# Redesigning a minibinder against a Veillonella DUF2513 protein

The target is a DUF2513 domain-containing protein from Veillonella.

Target sequence: MKIDYSLCRDILLTVQNSPLPSVNNNDSINFPDINRIIIDYHIHILVYNGLLSGKNASSKSRDYLYLDLALTHDGQQFVDLLSSDTIWNKVKDYAIQKAIPLTFDTLIHIAQSLL

Starting binder: SPEDERGLAVILRVMKEATEYYLRNGLGDPVALRPFVEKMRSLMKLAGEVMDHMVEDAERKALQQ

Co-folded model of the target and the binder:
């Protein structure tokens, strides 16, 4: 499954907008018309890349289940830099123009260079 | 299965940690009770789903003998 970085940003924003320091688990994060399996996979990608922290409760009953999901320092930095749609679109357009691979690190570095 | 046992153990550990946190910090605070109960109910539901799958697996394997 290819990583959807726009979905990753939306997941991180959902966690940032929580009134509590963490959200209880994957089921706290929902988007209309996006399949649960896709959301769960992207939560796993964010934990694996160190943008979210969570307690791994994955099992045969449910792949990619995390409890007590919270932004890490890197996750907070990502959202702080890339929450603006204007900056987000400029960063993506710059990466395409320069043939820079999209990763969490490249997105952050491009955003920092535009400030 | 080992995956189910591991997942259940993590859920139970988080339930223990949430309970300890509530008992240490939430007693006497009427605002703390509802979020604690909601978290515990969600954890119980997730644990139940894992345990149901463990029973289904065991019953399926028994029928294959």
């Amino acid at each position: 499954m290819k990583i959807d970085y726009s979905l990753c940003r939306d997941i991180l924003l959902t966690v940032q907008n929580s009134p509590l320091p963490s959200v209880n688990n994957n089921d706290s994060i929902n988007f209309p018309d996006i399949n649960r399996i896709i959301i769960d996979y992207h939560i796993h990608i964010l934990v694996y890349n160190g943008l979210l922290s969570g307690k791994n409760a994955s099992s045969k009953s449910r792949d990619y289940l995390y409890l007590d999901l919270a932004l890490t320092h890197d996750g907070q930095q990502f959202v702080d830099l890339l929450s603006s749609d204007t900056i987000w679109n400029k960063v993506k357009d710059y990466a395409i123009q320069k043939a820079i691979p999209l990763t969490f690190d490249t997105l952050i570095h491009i955003a920092q260079s535009l400030l | 299965s080992p995956e189910d046992e591991r997942g259940l153990a993590v859920i139970l550990r988080v339930m223990k940690e949430a309970t300890e946190y509530y008992l240490r910090n939430g007693l006497g605070d009427p605002v703390a009770l509802r979020p604690f109960v909601e978290k515990m109910r969600s954890l119980m539901k997730l644990a139940g789903e894992v345990m149901d799958h463990m029973v289904e697996d065991a019953e399926r394997k028994a029928l294959q003998q």

All structures and effects described here come from computational prediction, and none has been measured.

## Design 1: E3->V

E3->V likely makes the binder neither tighter nor looser. In the binder's first helix, glutamate lies against target K60, while valine touches target S59 instead. The trade appears even, and the starting design remains the reference.

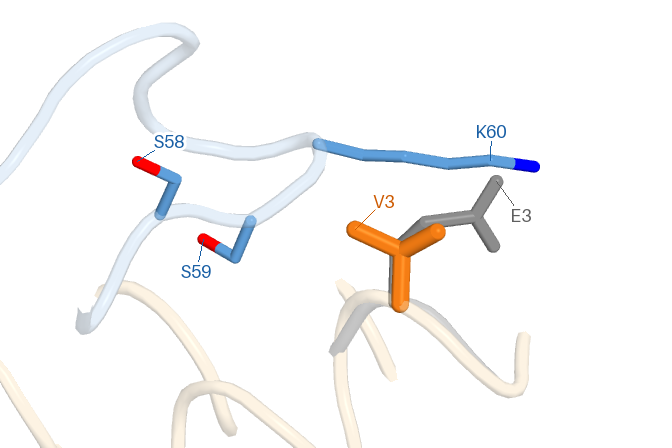
E3->V near target S58, S59 and K60, with the old side chain gray, the new one orange and target residues blue. Dashes in these pictures mark polar contacts in a single prediction; the text goes by what most predictions agree on, which may be fewer bonds.

## Design 2: L43->Q

Under L43->Q, predicted affinity goes down. Leucine, in the second helix, rests against target L67, whereas the glutamine variant cannot be placed reliably. A polar amide is probably a poor partner for that greasy side chain, so L43 stays.

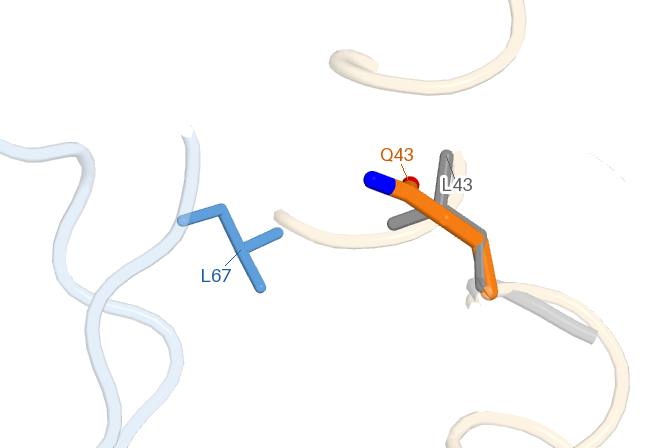
L43->Q overlaid on the reference pose, beside target L67.

## Design 3: H53->L

H53->L is predicted to strengthen the interaction. Both side chains meet target K60 and S61 from the second helix. Nearby, binder D4 gains contact with K60 while E3 loses it, which leaves no clear explanation for the gain. This design becomes the reference.

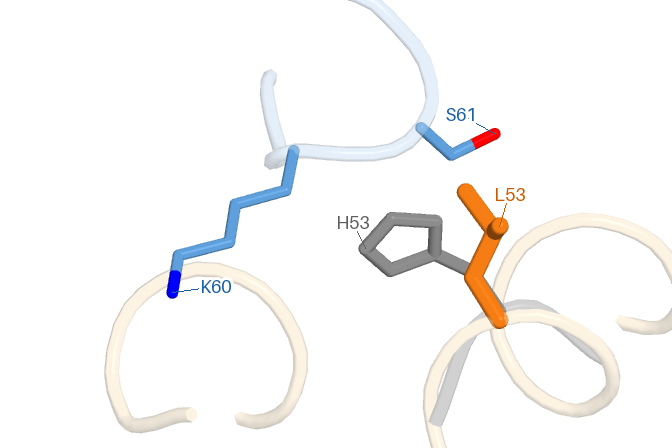
H53->L beside target K60 and S61.

## Design 4: D4->F

D4->F sharply weakens predicted affinity. The first-helix aspartate touches target K60 and hydrogen-bonds to its backbone. Phenylalanine is bulkier and its side chain cannot make that bond, which may be why the model finds no convincing complex. D4 is kept.

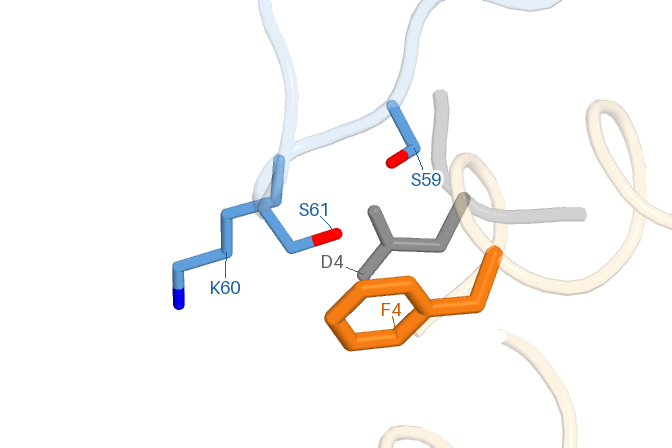
D4->F with target S59, K60 and S61.

## Design 5: I11->M

I11->M is predicted to leave a poorer binder. Isoleucine only grazes target A57 and L67, yet with methionine the binding arrangement becomes uncertain. Such light contacts explain little, though the branched side chain may help support the first helix. The replacement is dropped.

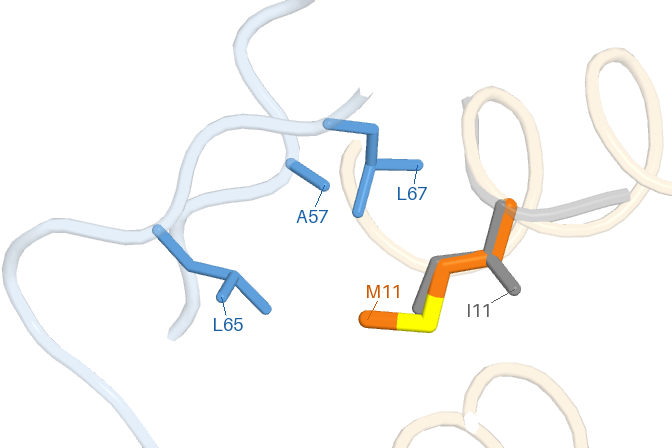
I11->M near target A57, L65 and L67.

## Design 6: S1->D

S1->D seems to enhance affinity in the model. Serine, at the binder's N-terminus, already touches target K60. Aspartate keeps that contact and adds a salt bridge to the lysine, a likely source of the gain. Binder L46 also recovers a contact with target N25. This is the new reference.

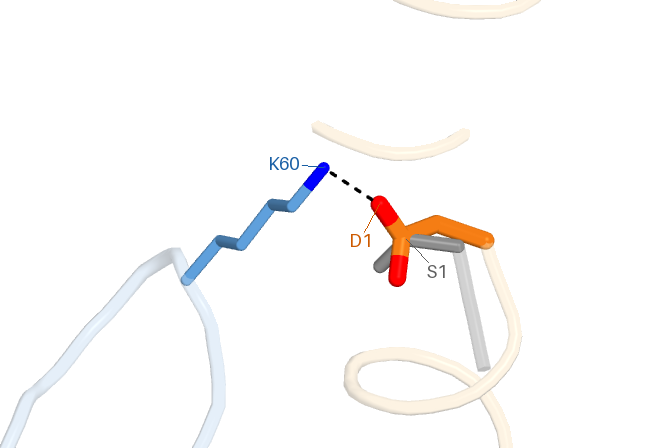
S1->D beside target K60.

## Design 7: G7->N and V50->H

Together, G7->N and V50->H likely make a much looser binder. G7 in the first helix brushes target A57 and S58, and V50 in the second brushes S59 and S61. The variant has no dependable placement. Either larger side chain might crowd this target loop, and neither is kept.

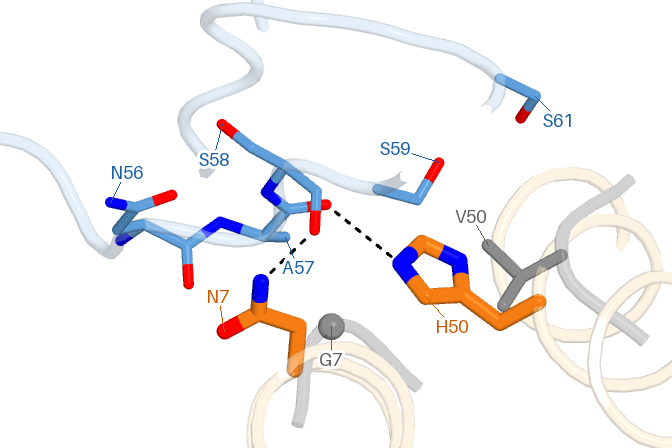
G7->N and V50->H along target N56, A57, S58, S59 and S61.

## Design 8: E3->D and L46->D

Under E3->D and L46->D, expected affinity falls steeply. In the reference, E3 touches target S59, and L46 in the second helix nestles against target N25 and L65. The variant's position is unresolved. Putting a charge against L65 is a plausible cause, though the replacements are not tested separately. Both are discarded.

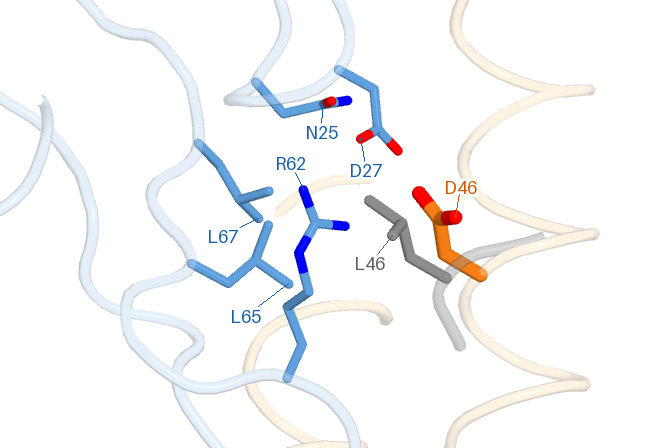
L46->D overlaid on the reference pose, among target N25, D27, R62, L65 and L67.

## Design 9: V14->E and L46->W

V14->E with L46->W makes the predicted interaction far weaker, and no trustworthy complex emerges. V14, in the first helix, normally meets target K55 and L67. Glutamate brings charge to that largely nonpolar contact, while tryptophan may be too big for leucine's place by target N25 and L65. Either could be responsible, and the reference stands.

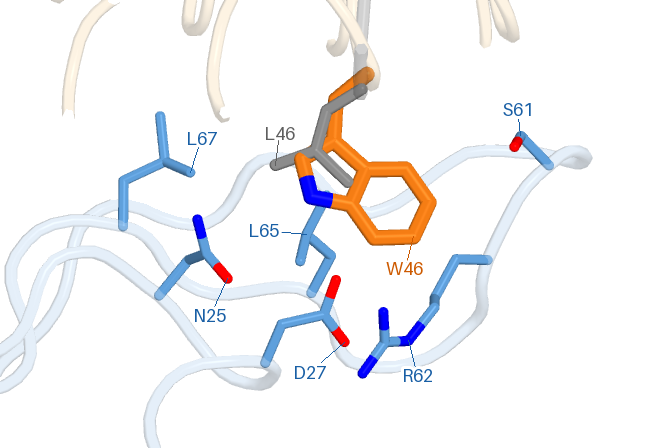
L46->W among target N25, D27, S61, R62, L65 and L67.

## Design 10: G7->A and L53->H

G7->A with L53->H improves predicted affinity. Where glycine only skims the target loop, alanine settles against A57 and S59. The restored histidine meets target K60 and S61, just as leucine does.

Since leucine was favored earlier, alanine is the likelier contributor, though it is not tested alone. Its methyl group may fill a small gap and steady the helix. Both replacements enter the reference.

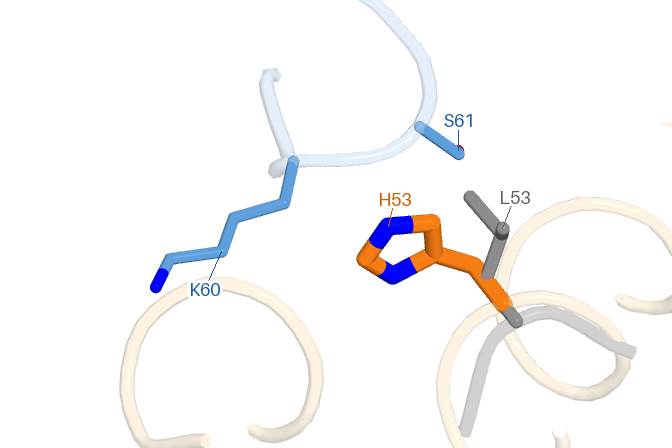
L53->H beside target K60 and S61.

## Design 11: P2->K, V31->E and P35->L

P2->K, V31->E and P35->L are predicted to give a better binder. Positions 2 and 31 make no lasting target contact before or after. In the second helix, L35 reaches target L20, which proline does not, while binder A7 loses touch with target S59. The new hydrophobic contact may help, as may removing prolines from helices, but the credit cannot be divided. All three carry forward.

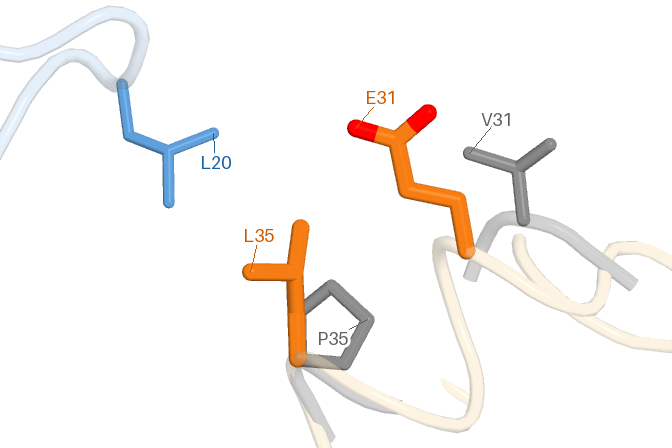
P35->L and V31->E, shown with target L20.

## Design 12: V14->M

V14->M seems to diminish modelled affinity greatly. Valine sits against target L67, and the methionine variant finds no reliable fit. Both side chains are hydrophobic, so the site probably has little room for a longer one. V14 stays.

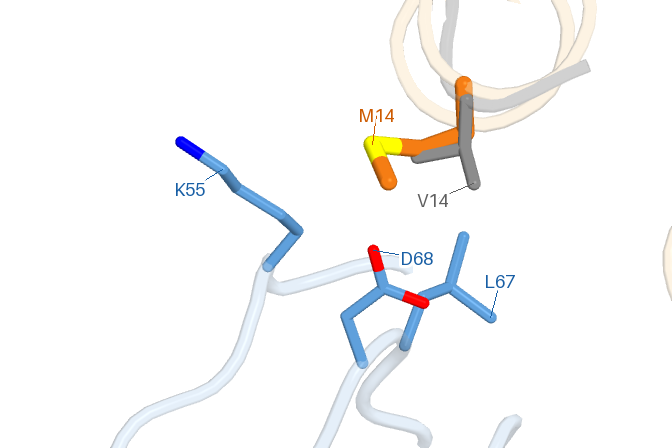
V14->M near target K55, L67 and D68.

## Design 13: V14->K and E49->H

V14->K with E49->H likely makes a far looser binder, whose placement is uncertain. E49 in the second helix hardly reaches target S61, whereas V14 is in firm contact with target L67. Given the methionine result, the long, charged lysine is the main suspect, though histidine may contribute. Neither is retained.

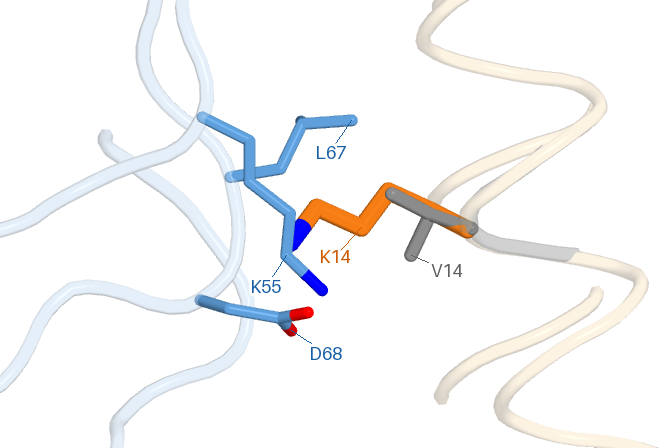
V14->K overlaid on the reference pose, near target K55, L67 and D68.

## Design 14: L63->A

Under L63->A, predicted affinity holds about steady. Near the end of the second helix, neither residue keeps contact with the target, which probably explains the indifference. The reference is unchanged.

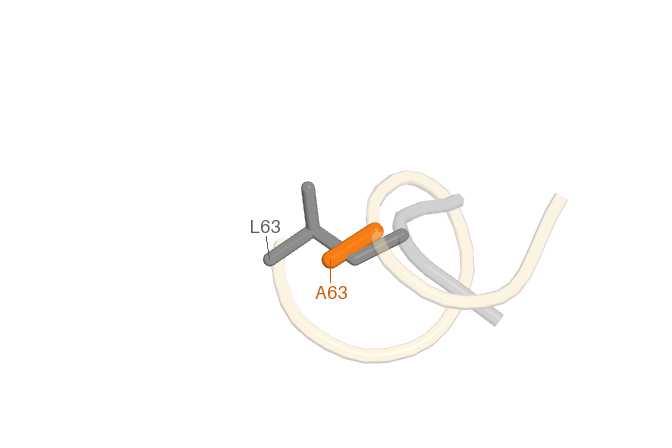
L63->A, with no target residue close enough to draw.

## Design 15: D1->K, V14->T and K45->R

D1->K, V14->T and K45->R make the predicted interaction weaker. K1 still touches target K60 but loses the salt bridge, and binder K61 brings further positive charge near it. T14 preserves valine's contact with target L67, although it is more polar. In the second helix, R45 turns a faint contact with target D27 into a salt bridge, but lies close to the like-charged target R62.

The lost bridge and added repulsion may outweigh the new pairing. The set is dropped.

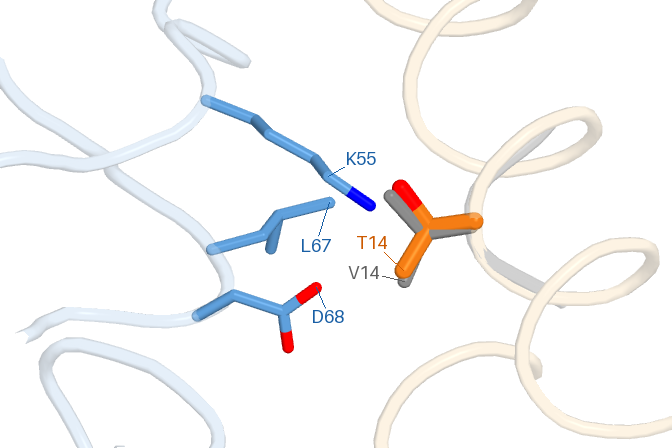
V14->T near target K55, L67 and D68.

## Design 16: T19->V, Y21->H and V37->I

T19->V, Y21->H and V37->I leave expected affinity essentially as is. Positions 19 and 21 in the first helix and 37 in the second have no persistent target contact in either design. Binder A7 regains target S59 without evident benefit, and the reference stays.

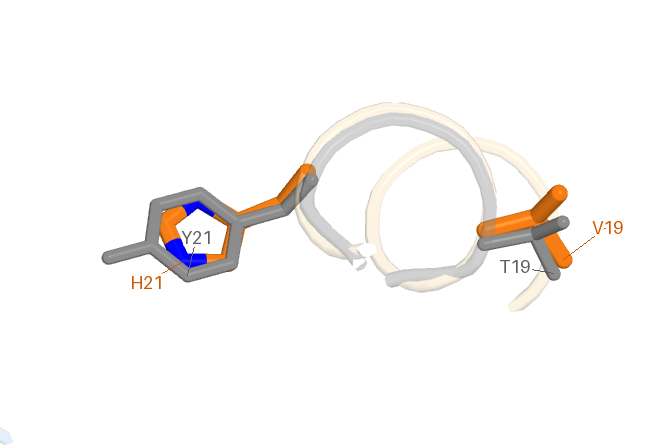
T19->V and Y21->H, with no target residue close enough to draw.

## The best design

Design 11 is the best overall, with a confidently modelled interface and far stronger predicted binding than the start. It carries S1->D, P2->K, G7->A, V31->E and P35->L, with position 53 back to histidine.

Final binder: DKEDERALAVILRVMKEATEYYLRNGLGDPEALRLFVEKMRSLMKLAGEVMDHMVEDAERKALQQ

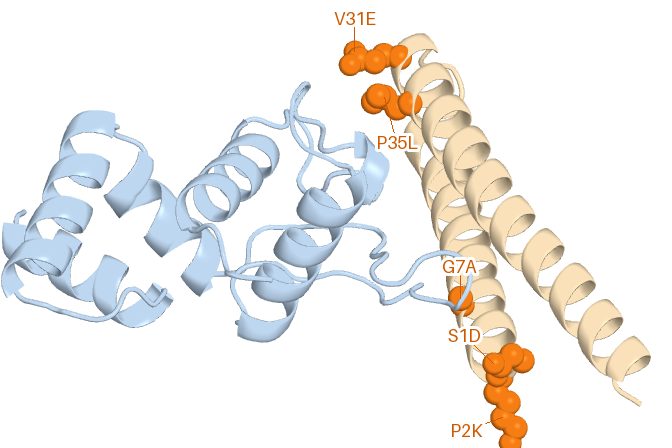
The final complex, with the target pale blue, the binder pale orange and side chains that differ from the start as orange spheres.

## What this target wants

The predictions favor a binder that holds the target's K55 to S61 loop with polar contacts and compact side chains. Binder D1 pairs with target K60, and D4 hydrogen-bonds to that residue's backbone. Binder R6 bonds to the backbone of target N56 and S58, while A7 and V10 fit against target A57. Position 53 accepts histidine or leucine.

They also favor modestly sized hydrophobic residues opposite the target's leucines: V14 and L43 at L67, L46 at L65, and L35 at L20. Binder I11 is preferred over methionine. Around these, binder E17 and K39 form salt bridges with target K55 and D68 respectively, and binder S42 hydrogen-bonds to target N25, although these three are never varied.

The predictions argue against a longer side chain at binder position 14, a polar amide at 43 and an aromatic ring at 4. With less certainty, because the replacements come in groups, they also discourage charge or extra bulk at 46, larger residues at 7 and 50 together, and positive charge facing target K60.